Substitutions in a nanobody designed against a DUF2187 protein

The target is a DUF2187 domain-containing protein from Lactobacillaceae: MAELHVGDVVTAKKFGPFEHDFGGELEKVYENSALVLIDDYNDGDSMTVSEMNRRAVVKNDDITVIKAAPVPEPDPEEETDEDDDKK

The starting nanobody, numbered sequentially along its chain, is: EVKLVESGGGLVQPGGSLRLSCAASGRISNISYMGWYRQTPGKQRDLVAGILGAGRTVYGDSVKGRFTISRDNTKNTVYLQMNSLKPEDTAVYYCAALAYDESRGEEGEYWGQGTQVTVSS

Backbone model:
């Protein structure tokens, strides 16, 4: 089960040119994969991260959500909230 | 749809050579990585060799100096030249790619069907 959302903070199982698992934030979500914007990686993968422009596509099954994306803030509510006691 | 097709596997004596090919077909753009992996029964797939979009190559420790990956960008094809083959190189070899599939509008991880390499003494 992997209901992935843009902005989720994840870990990803290594694949491709990566020698270690890595982590980051989901930038795009597709049907079978997601694009991870990498911000947590082993130093041994630093050149690979740079060469892939800090991004890696990862299969959904290889992604683990560690922190769900924040709920978008609603529009500003400073004017007419529930404290209106006038007609 | 993106498809990868491997060829060139077979049976070879220790010390021999094989050249594997992997062709990617379909409406592909922006191939960021192509590489070779191998798997023996009961084990996970291991990196053999890979080539990033900019042309840098990576190799598994056990094949450095013996195997060479190369790419023909005009045909979306990578090759694995395998020299000085050993019995422990026996495995199914899979091609993989990270690419954008234009027909589906998404990035993906694509795999070939695998080709058997057997190095028998």
């Amino acid at each position: 089960m992997a209901e992935l959302h843009v902005g989720d903070v994840v870990t990803a199982k290594k694949f491709g040119p990566f020698e270690h698992d890595f982590g980051g934030e989901l930038e795009k979500v597709y049907e079978n994969s997601a694009l991870v914007l990498i911000d947590d990686y082993n130093d041994g993968d630093s050149m690979t991260v740079s060469e892939m422009n800090r991004r890696a596509v990862v299969k959904n099954d290889d992604i683990t959500v560690i922190k769900a994306a924040p709920v978008p803030e609603p529009d500003p509510e400073e004017e007419t909230d529930e404290d209106d006691d006038k007609k | 749809e993106v498809k990868l097709v491997e060829s060139g596997g077979g049976l070879v004596q220790p010390g021999g050579s094989l050249r594997l090919s992997c062709a990617a077909s379909g409406r592909i753009s922006n191939i960021s990585y192509m590489g070779w992996y191998r798997q023996t029964p009961g084990k996970q797939r291991d990196l053999v060799a890979g080539i990033l979009g900019a042309g840098r190559t990576v190799y598994g420790d056990s094949v450095k100096g013996r195997f060479t990956i190369s790419r023909d960008n005009t045909k979306n094809t990578v090759y694995l030249q395998m020299n000085s083959l050993k019995p422990e190189d026996t495995a199914v070899y899979y091609c993989a790619a990270l690419a954008y599939d234009e027909s589906r509008g998404e990035e993906g991880e694509y795999w070939g069907q695998g080709t058997q390499v057997t190095v028998s003494s």

All structures and binding changes here are computed predictions, not laboratory measurements.

Q: The binder's Glu109, in CDR3, touches target Phe15 and forms a salt bridge with target Lys59, near the target's like-charged Asp62. Is predicted binding lower or higher after E109N?

A: Much lower. The mutant cannot be placed reliably on the target. In this sequence, the salt bridge may be an anchor that the interface cannot spare.

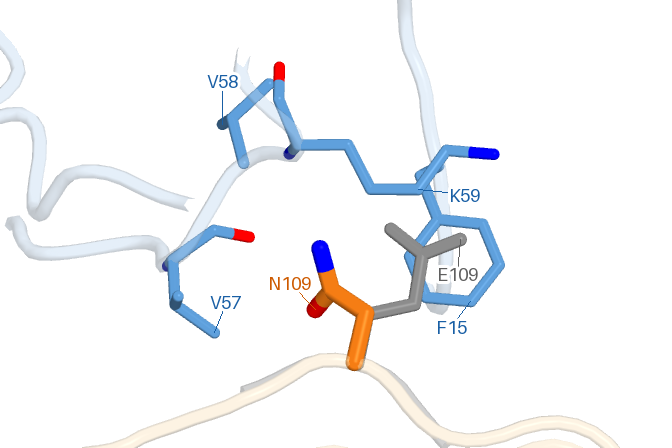
E109N overlaid on the earlier pose, with the old side chain gray, the new one orange, and target Phe15, Val57, Val58 and Lys59 blue. Here and below, any dashes link polar atoms that lie close in one sampled model; a bond that most other predictions lack is treated as absent in the text.

Q: The binder's neighbouring Tyr110 makes no consistent target contact. After Y110F, is the binder predicted to be worse than the starting design?

A: Yes, it is predicted to bind worse, and its placement is uncertain. The contacts do not explain why losing this hydroxyl matters.

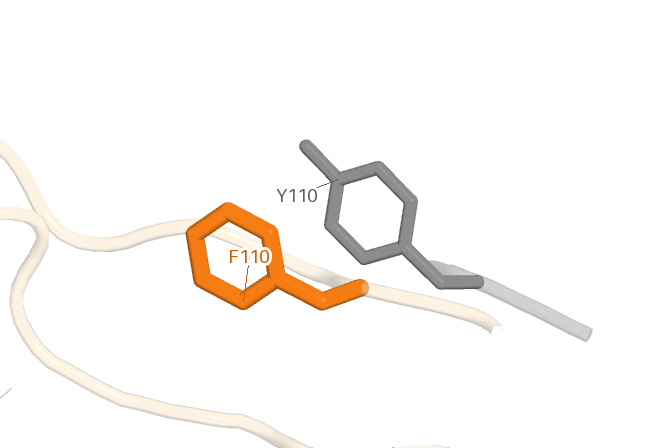
Y110F, with no target residue near enough to draw.

Q: Ala96, in the binder's CDR3, rests against target Phe15. Is the modelled interaction likely to be reinforced by A96V?

A: No, it is likely undermined. No dependable pose emerges, but branched valine may need more room than Phe15 leaves.

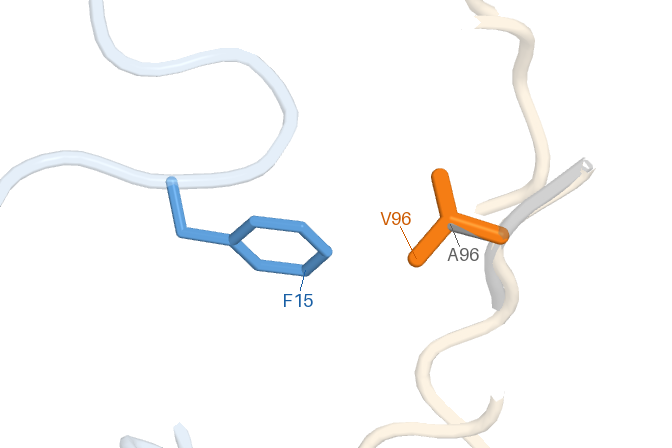
A96V overlaid on the earlier pose, beside target Phe15.

Q: Tyr33, in the binder's CDR1, lies against target Gly16 and Pro17. Could Y33P cost the binder some of its grip?

A: Yes, the predicted grip loosens greatly, leaving the pose unresolved. Proline removes the aromatic face covering this target loop and may also distort the binder's backbone.

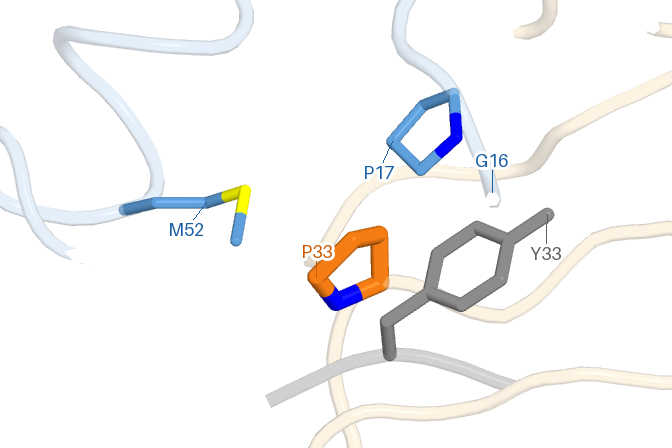
Y33P with target Gly16, Pro17 and Met52.

Q: Arg56, in the binder's CDR2, touches target Met47 and forms a salt bridge with target Glu51. Would R56N be a gain or a loss for binding?

A: A large predicted loss, with no trustworthy placement. Short, neutral asparagine probably cannot replace arginine's reach and charge along this target helix.

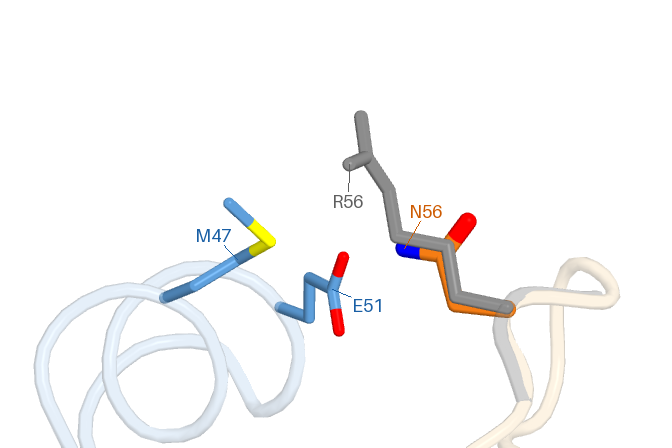
R56N overlaid on the earlier pose, with target Met47 and Glu51.

Q: Glu107, in the binder's CDR3, hydrogen-bonds to target Tyr30, touches target Val57 and makes a backbone hydrogen bond with target Ser33. Binder Glu109 meets target Phe15 and Lys59. Is predicted binding lower or higher after E107Y with E109N?

A: Much lower, and the pose is uncertain. E109N alone already does great harm in this background, so the tyrosine's share is unknown.

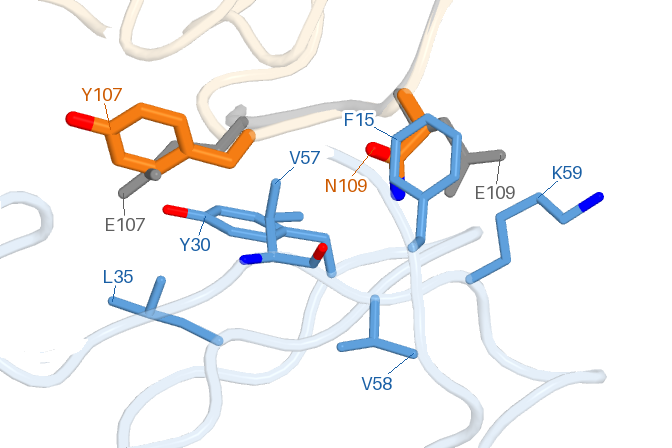
E107Y and E109N overlaid on the earlier pose, with target Phe15, Tyr30, Leu35, Val57 and Lys59.

Q: Now take binder Glu107 alone, beside target Tyr30, Ser33 and Val57. After E107V, is the binder worse than the best design so far, still the starting one?

A: Yes, it is predicted to bind far worse, without a settled pose. Valine cannot supply a side-chain hydrogen bond to Tyr30 and may fit that surface poorly.

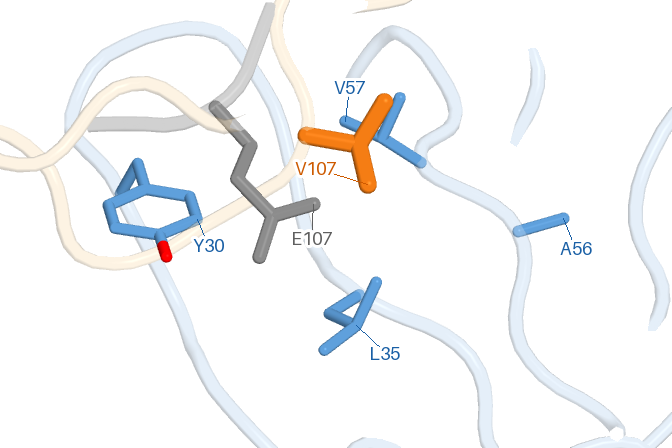
E107V overlaid on the earlier pose, with target Tyr30, Leu35, Ala56 and Val57.

Q: Neither the binder's Val58, in CDR2, nor its Tyr110 touches the target consistently. Is the modelled interaction likely to be reinforced by V58L with Y110F?

A: Yes, it is likely reinforced, and both substitutions are carried forward. Leu58 reaches target Pro17, while Phe110 still has no regular partner. Binder Ser32 also gains contact with target Met52, and binder Glu107 with target Leu35. Since Y110F alone is unfavorable, the gain probably depends on the longer leucine covering the nonpolar proline ring.

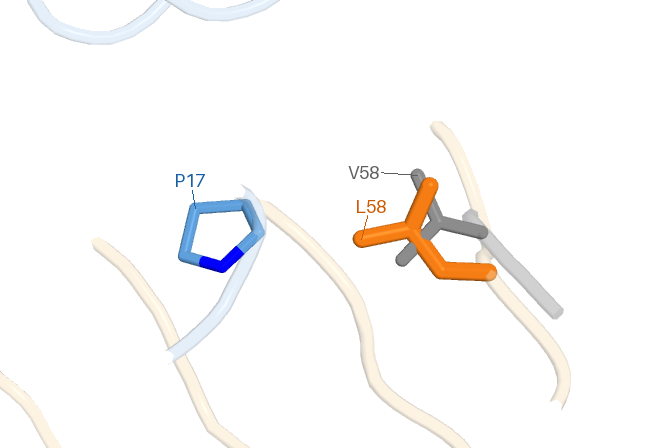
V58L with target Pro17.

Q: Binder Arg56 now hydrogen-bonds to target Thr48 besides meeting Met47 and Glu51, while binder Glu107 lies against target Tyr30, Leu35 and Val57. Could R56S with E107I cost the binder some grip?

A: Yes, the predicted grip loosens sharply, and no reliable pose remains. Both positions have already proved sensitive, so either substitution could be responsible.

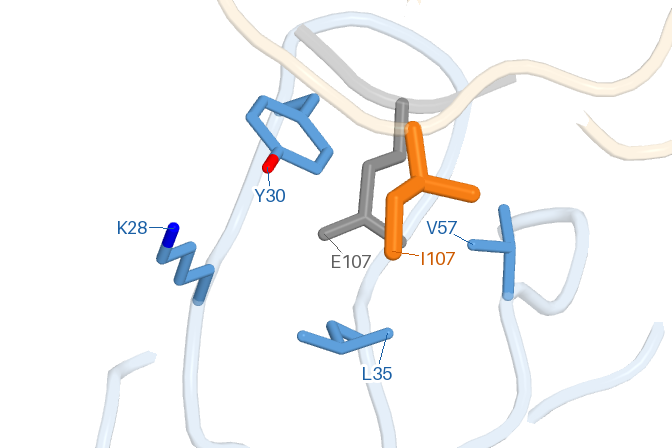
E107I overlaid on the earlier pose, with target Lys28, Tyr30, Leu35 and Val57.

Q: In the best design so far, Glu109 still touches target Phe15 and pairs with target Lys59. Would E109N here be a gain or a loss?

A: A predicted gain, and it is kept. Asn109 touches both residues and trades the salt bridge for a hydrogen bond to the backbone of target Val57. Binder Glu106 gains hydrogen bonds to target Asn32, and some packing shifts elsewhere. The same substitution is very harmful in the starting design, so perhaps the added support around Leu58 lets the binder afford this trade.

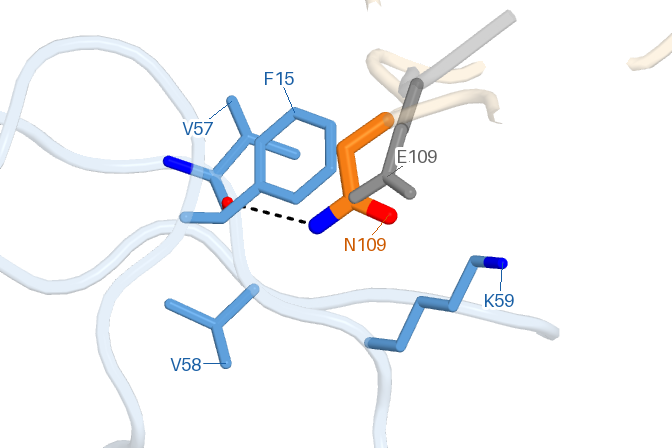
E109N with target Phe15, Val57, Val58 and Lys59.

Q: Leu98, in the binder's CDR3, now sits against target Phe15 and Pro17. Is predicted binding lower or higher after L98M?

A: Higher, and this mutant becomes the best design so far. Met98 touches target Phe15, Met52, Ala56 and Val57. Its flexible, unbranched chain probably follows this hydrophobic patch more closely than leucine can.

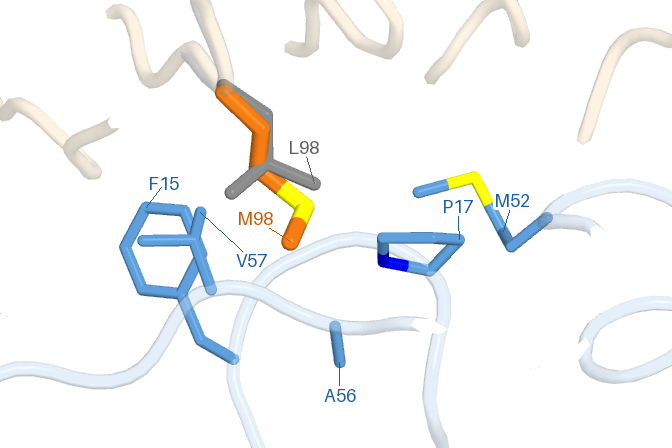
L98M with target Phe15, Pro17, Met52, Ala56 and Val57.

Q: Binder Ala96 rests on target Phe15, and Gly108, also in CDR3, just grazes target Ser33 and Val57. After A96W with G108F, is the binder worse than the best design so far?

A: Yes, it is predicted to bind far worse and cannot be placed with confidence. Large rings replacing tiny residues suggest crowding, although neither substitution is isolated.

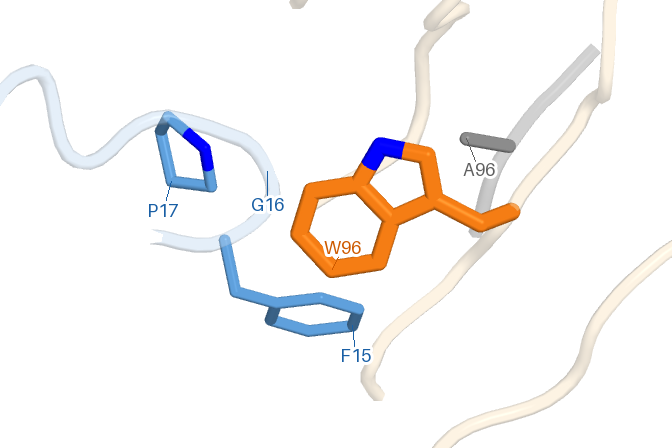
A96W with target Phe15, Gly16 and Pro17.

Q: Binder Met98 lies among target Phe15, Met52, Ala56 and Val57. Is the modelled interaction likely to be reinforced by M98D?

A: No, it is likely undermined severely. Asp98 keeps Phe15 and Val57 but loses Met52 and Ala56. Burying a charge against this nonpolar surface is probably costly too.

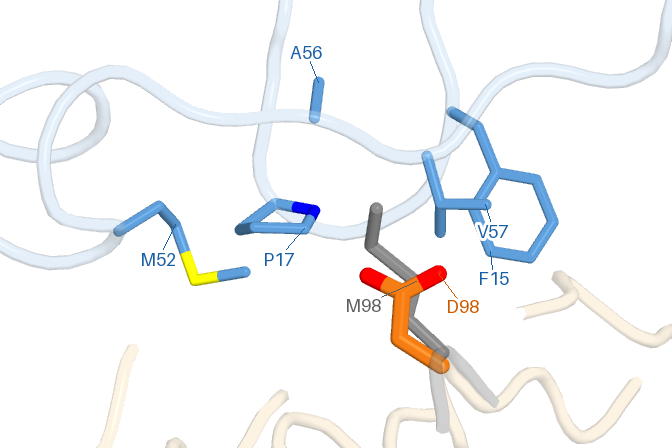
M98D with target Phe15, Pro17, Met52, Ala56 and Val57.

Q: Binder Arg56 engages target Met47, Thr48 and Glu51, whereas Arg104, in CDR3, only brushes target Asn32. Could R56S with R104S cost the binder some grip?

A: Yes, the predicted grip loosens greatly. Ser56 makes only a hydrogen bond to Glu51, Ser104 has no lasting contact, and binder Glu106 approaches the like-charged target Glu31. The lost salt bridge is a plausible cause, consistent with R56N, but R104S may contribute.

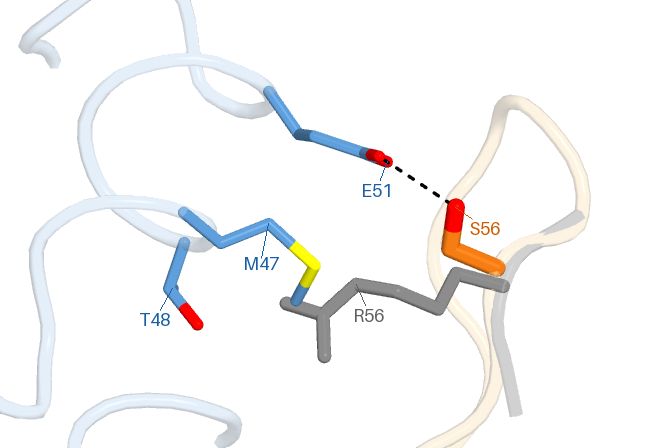
R56S with target Met47, Thr48 and Glu51.

Q: In the binder's CDR3, Ala97 lightly contacts target Phe15, while Glu106 touches target Tyr30 and hydrogen-bonds to the target's Asn32 and Glu31 backbone. Would A97M with E106F be a gain or a loss?

A: A large predicted loss, with the pose in doubt. Phenylalanine cannot reproduce glutamate's side-chain hydrogen bonds, and methionine may crowd the loop's base. Their effects cannot be separated.

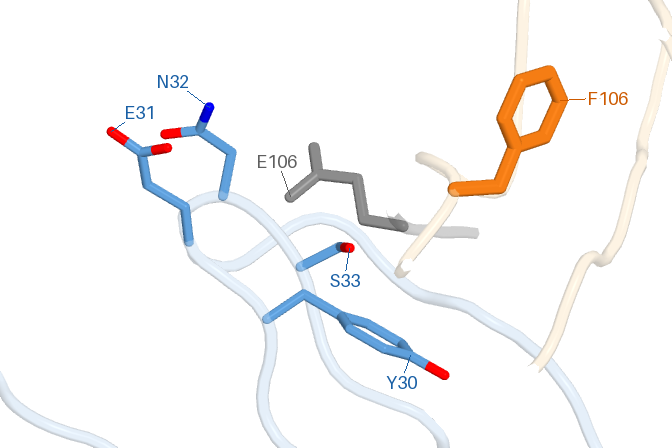
E106F with target Tyr30, Glu31, Asn32 and Ser33.

Q: Tyr100, in the binder's CDR3, has no regular target partner, and binder Gly108 skims target Ser33 and Val57. Is predicted binding lower or higher after Y100D with G108W?

A: Much lower. Asp100 finds no partner either, while Trp108 reaches target Asn32, Ser33 and Lys59. However, binder Glu106 loses its hydrogen bonds and sits near the negative target Glu31. That disruption may outweigh the new packing, whichever substitution causes it.

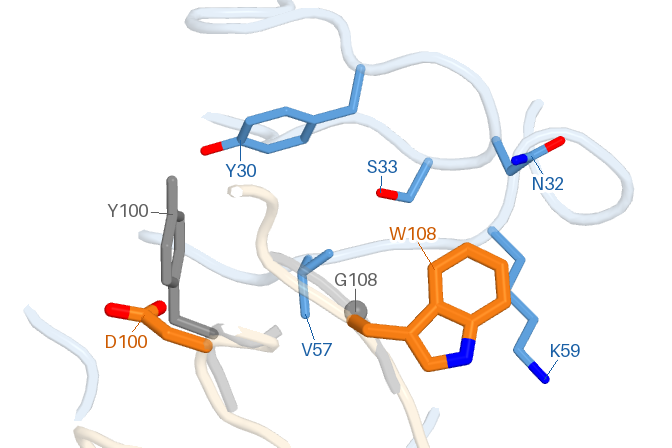
G108W and Y100D with target Tyr30, Asn32, Ser33, Val57 and Lys59.

Q: Binder Leu58 covers target Pro17. After L58H, is the binder worse than the best design so far?

A: Yes, it is predicted to bind worse. His58 hydrogen-bonds to target Glu51 but gives up Pro17, suggesting that nonpolar packing is worth more here.

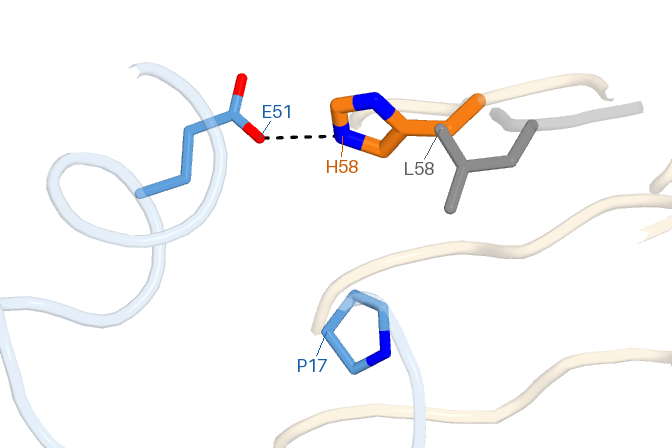
L58H with target Pro17 and Glu51.

The best design overall carries V58L, L98M, E109N and Y110F, has a confidently modelled interface, and is predicted to bind far better than the start: EVKLVESGGGLVQPGGSLRLSCAASGRISNISYMGWYRQTPGKQRDLVAGILGAGRTLYGDSVKGRFTISRDNTKNTVYLQMNSLKPEDTAVYYCAAMAYDESRGEEGNFWGQGTQVTVSS

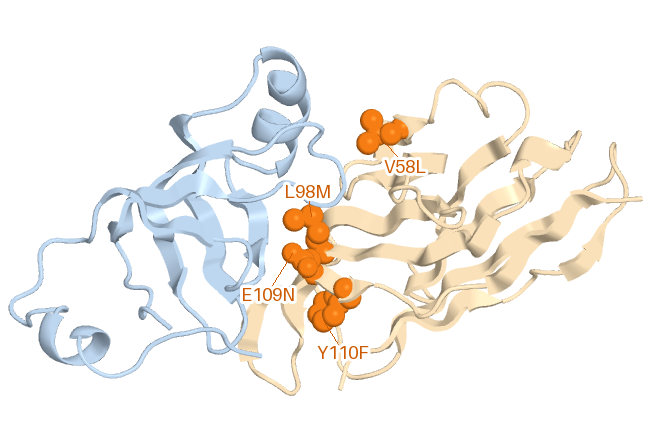
The final complex, with the target pale blue, the binder pale orange and the changed side chains as orange spheres.

For this target, the predictions favor nonpolar cover around its Phe15 and Pro17. Binder Ala96, Met98 and Trp111 surround Phe15, with the flexible methionine extending to target Met52, Ala56 and Val57. Binder Tyr33, Leu52 and Leu58 cover Pro17, and binder Tyr37 hydrogen-bonds to the backbone of target Gly16.

Around that core, they favor particular polar partners on the binder: long, positive Arg56 for target Glu51, Glu106 for target Asn32 and the adjacent backbone, and Glu107 for target Tyr30. Binder Asn109, bonded to the backbone of target Val57, is favored only once V58L and Y110F are present, so a substitution has to be judged in its background.

The predictions argue against proline at binder position 33, a short neutral residue at 56, histidine at 58, a negative charge at 98 and hydrophobic replacements at 107. Position 96 appears best kept small, as may 108, although bulk there is tested only alongside other substitutions.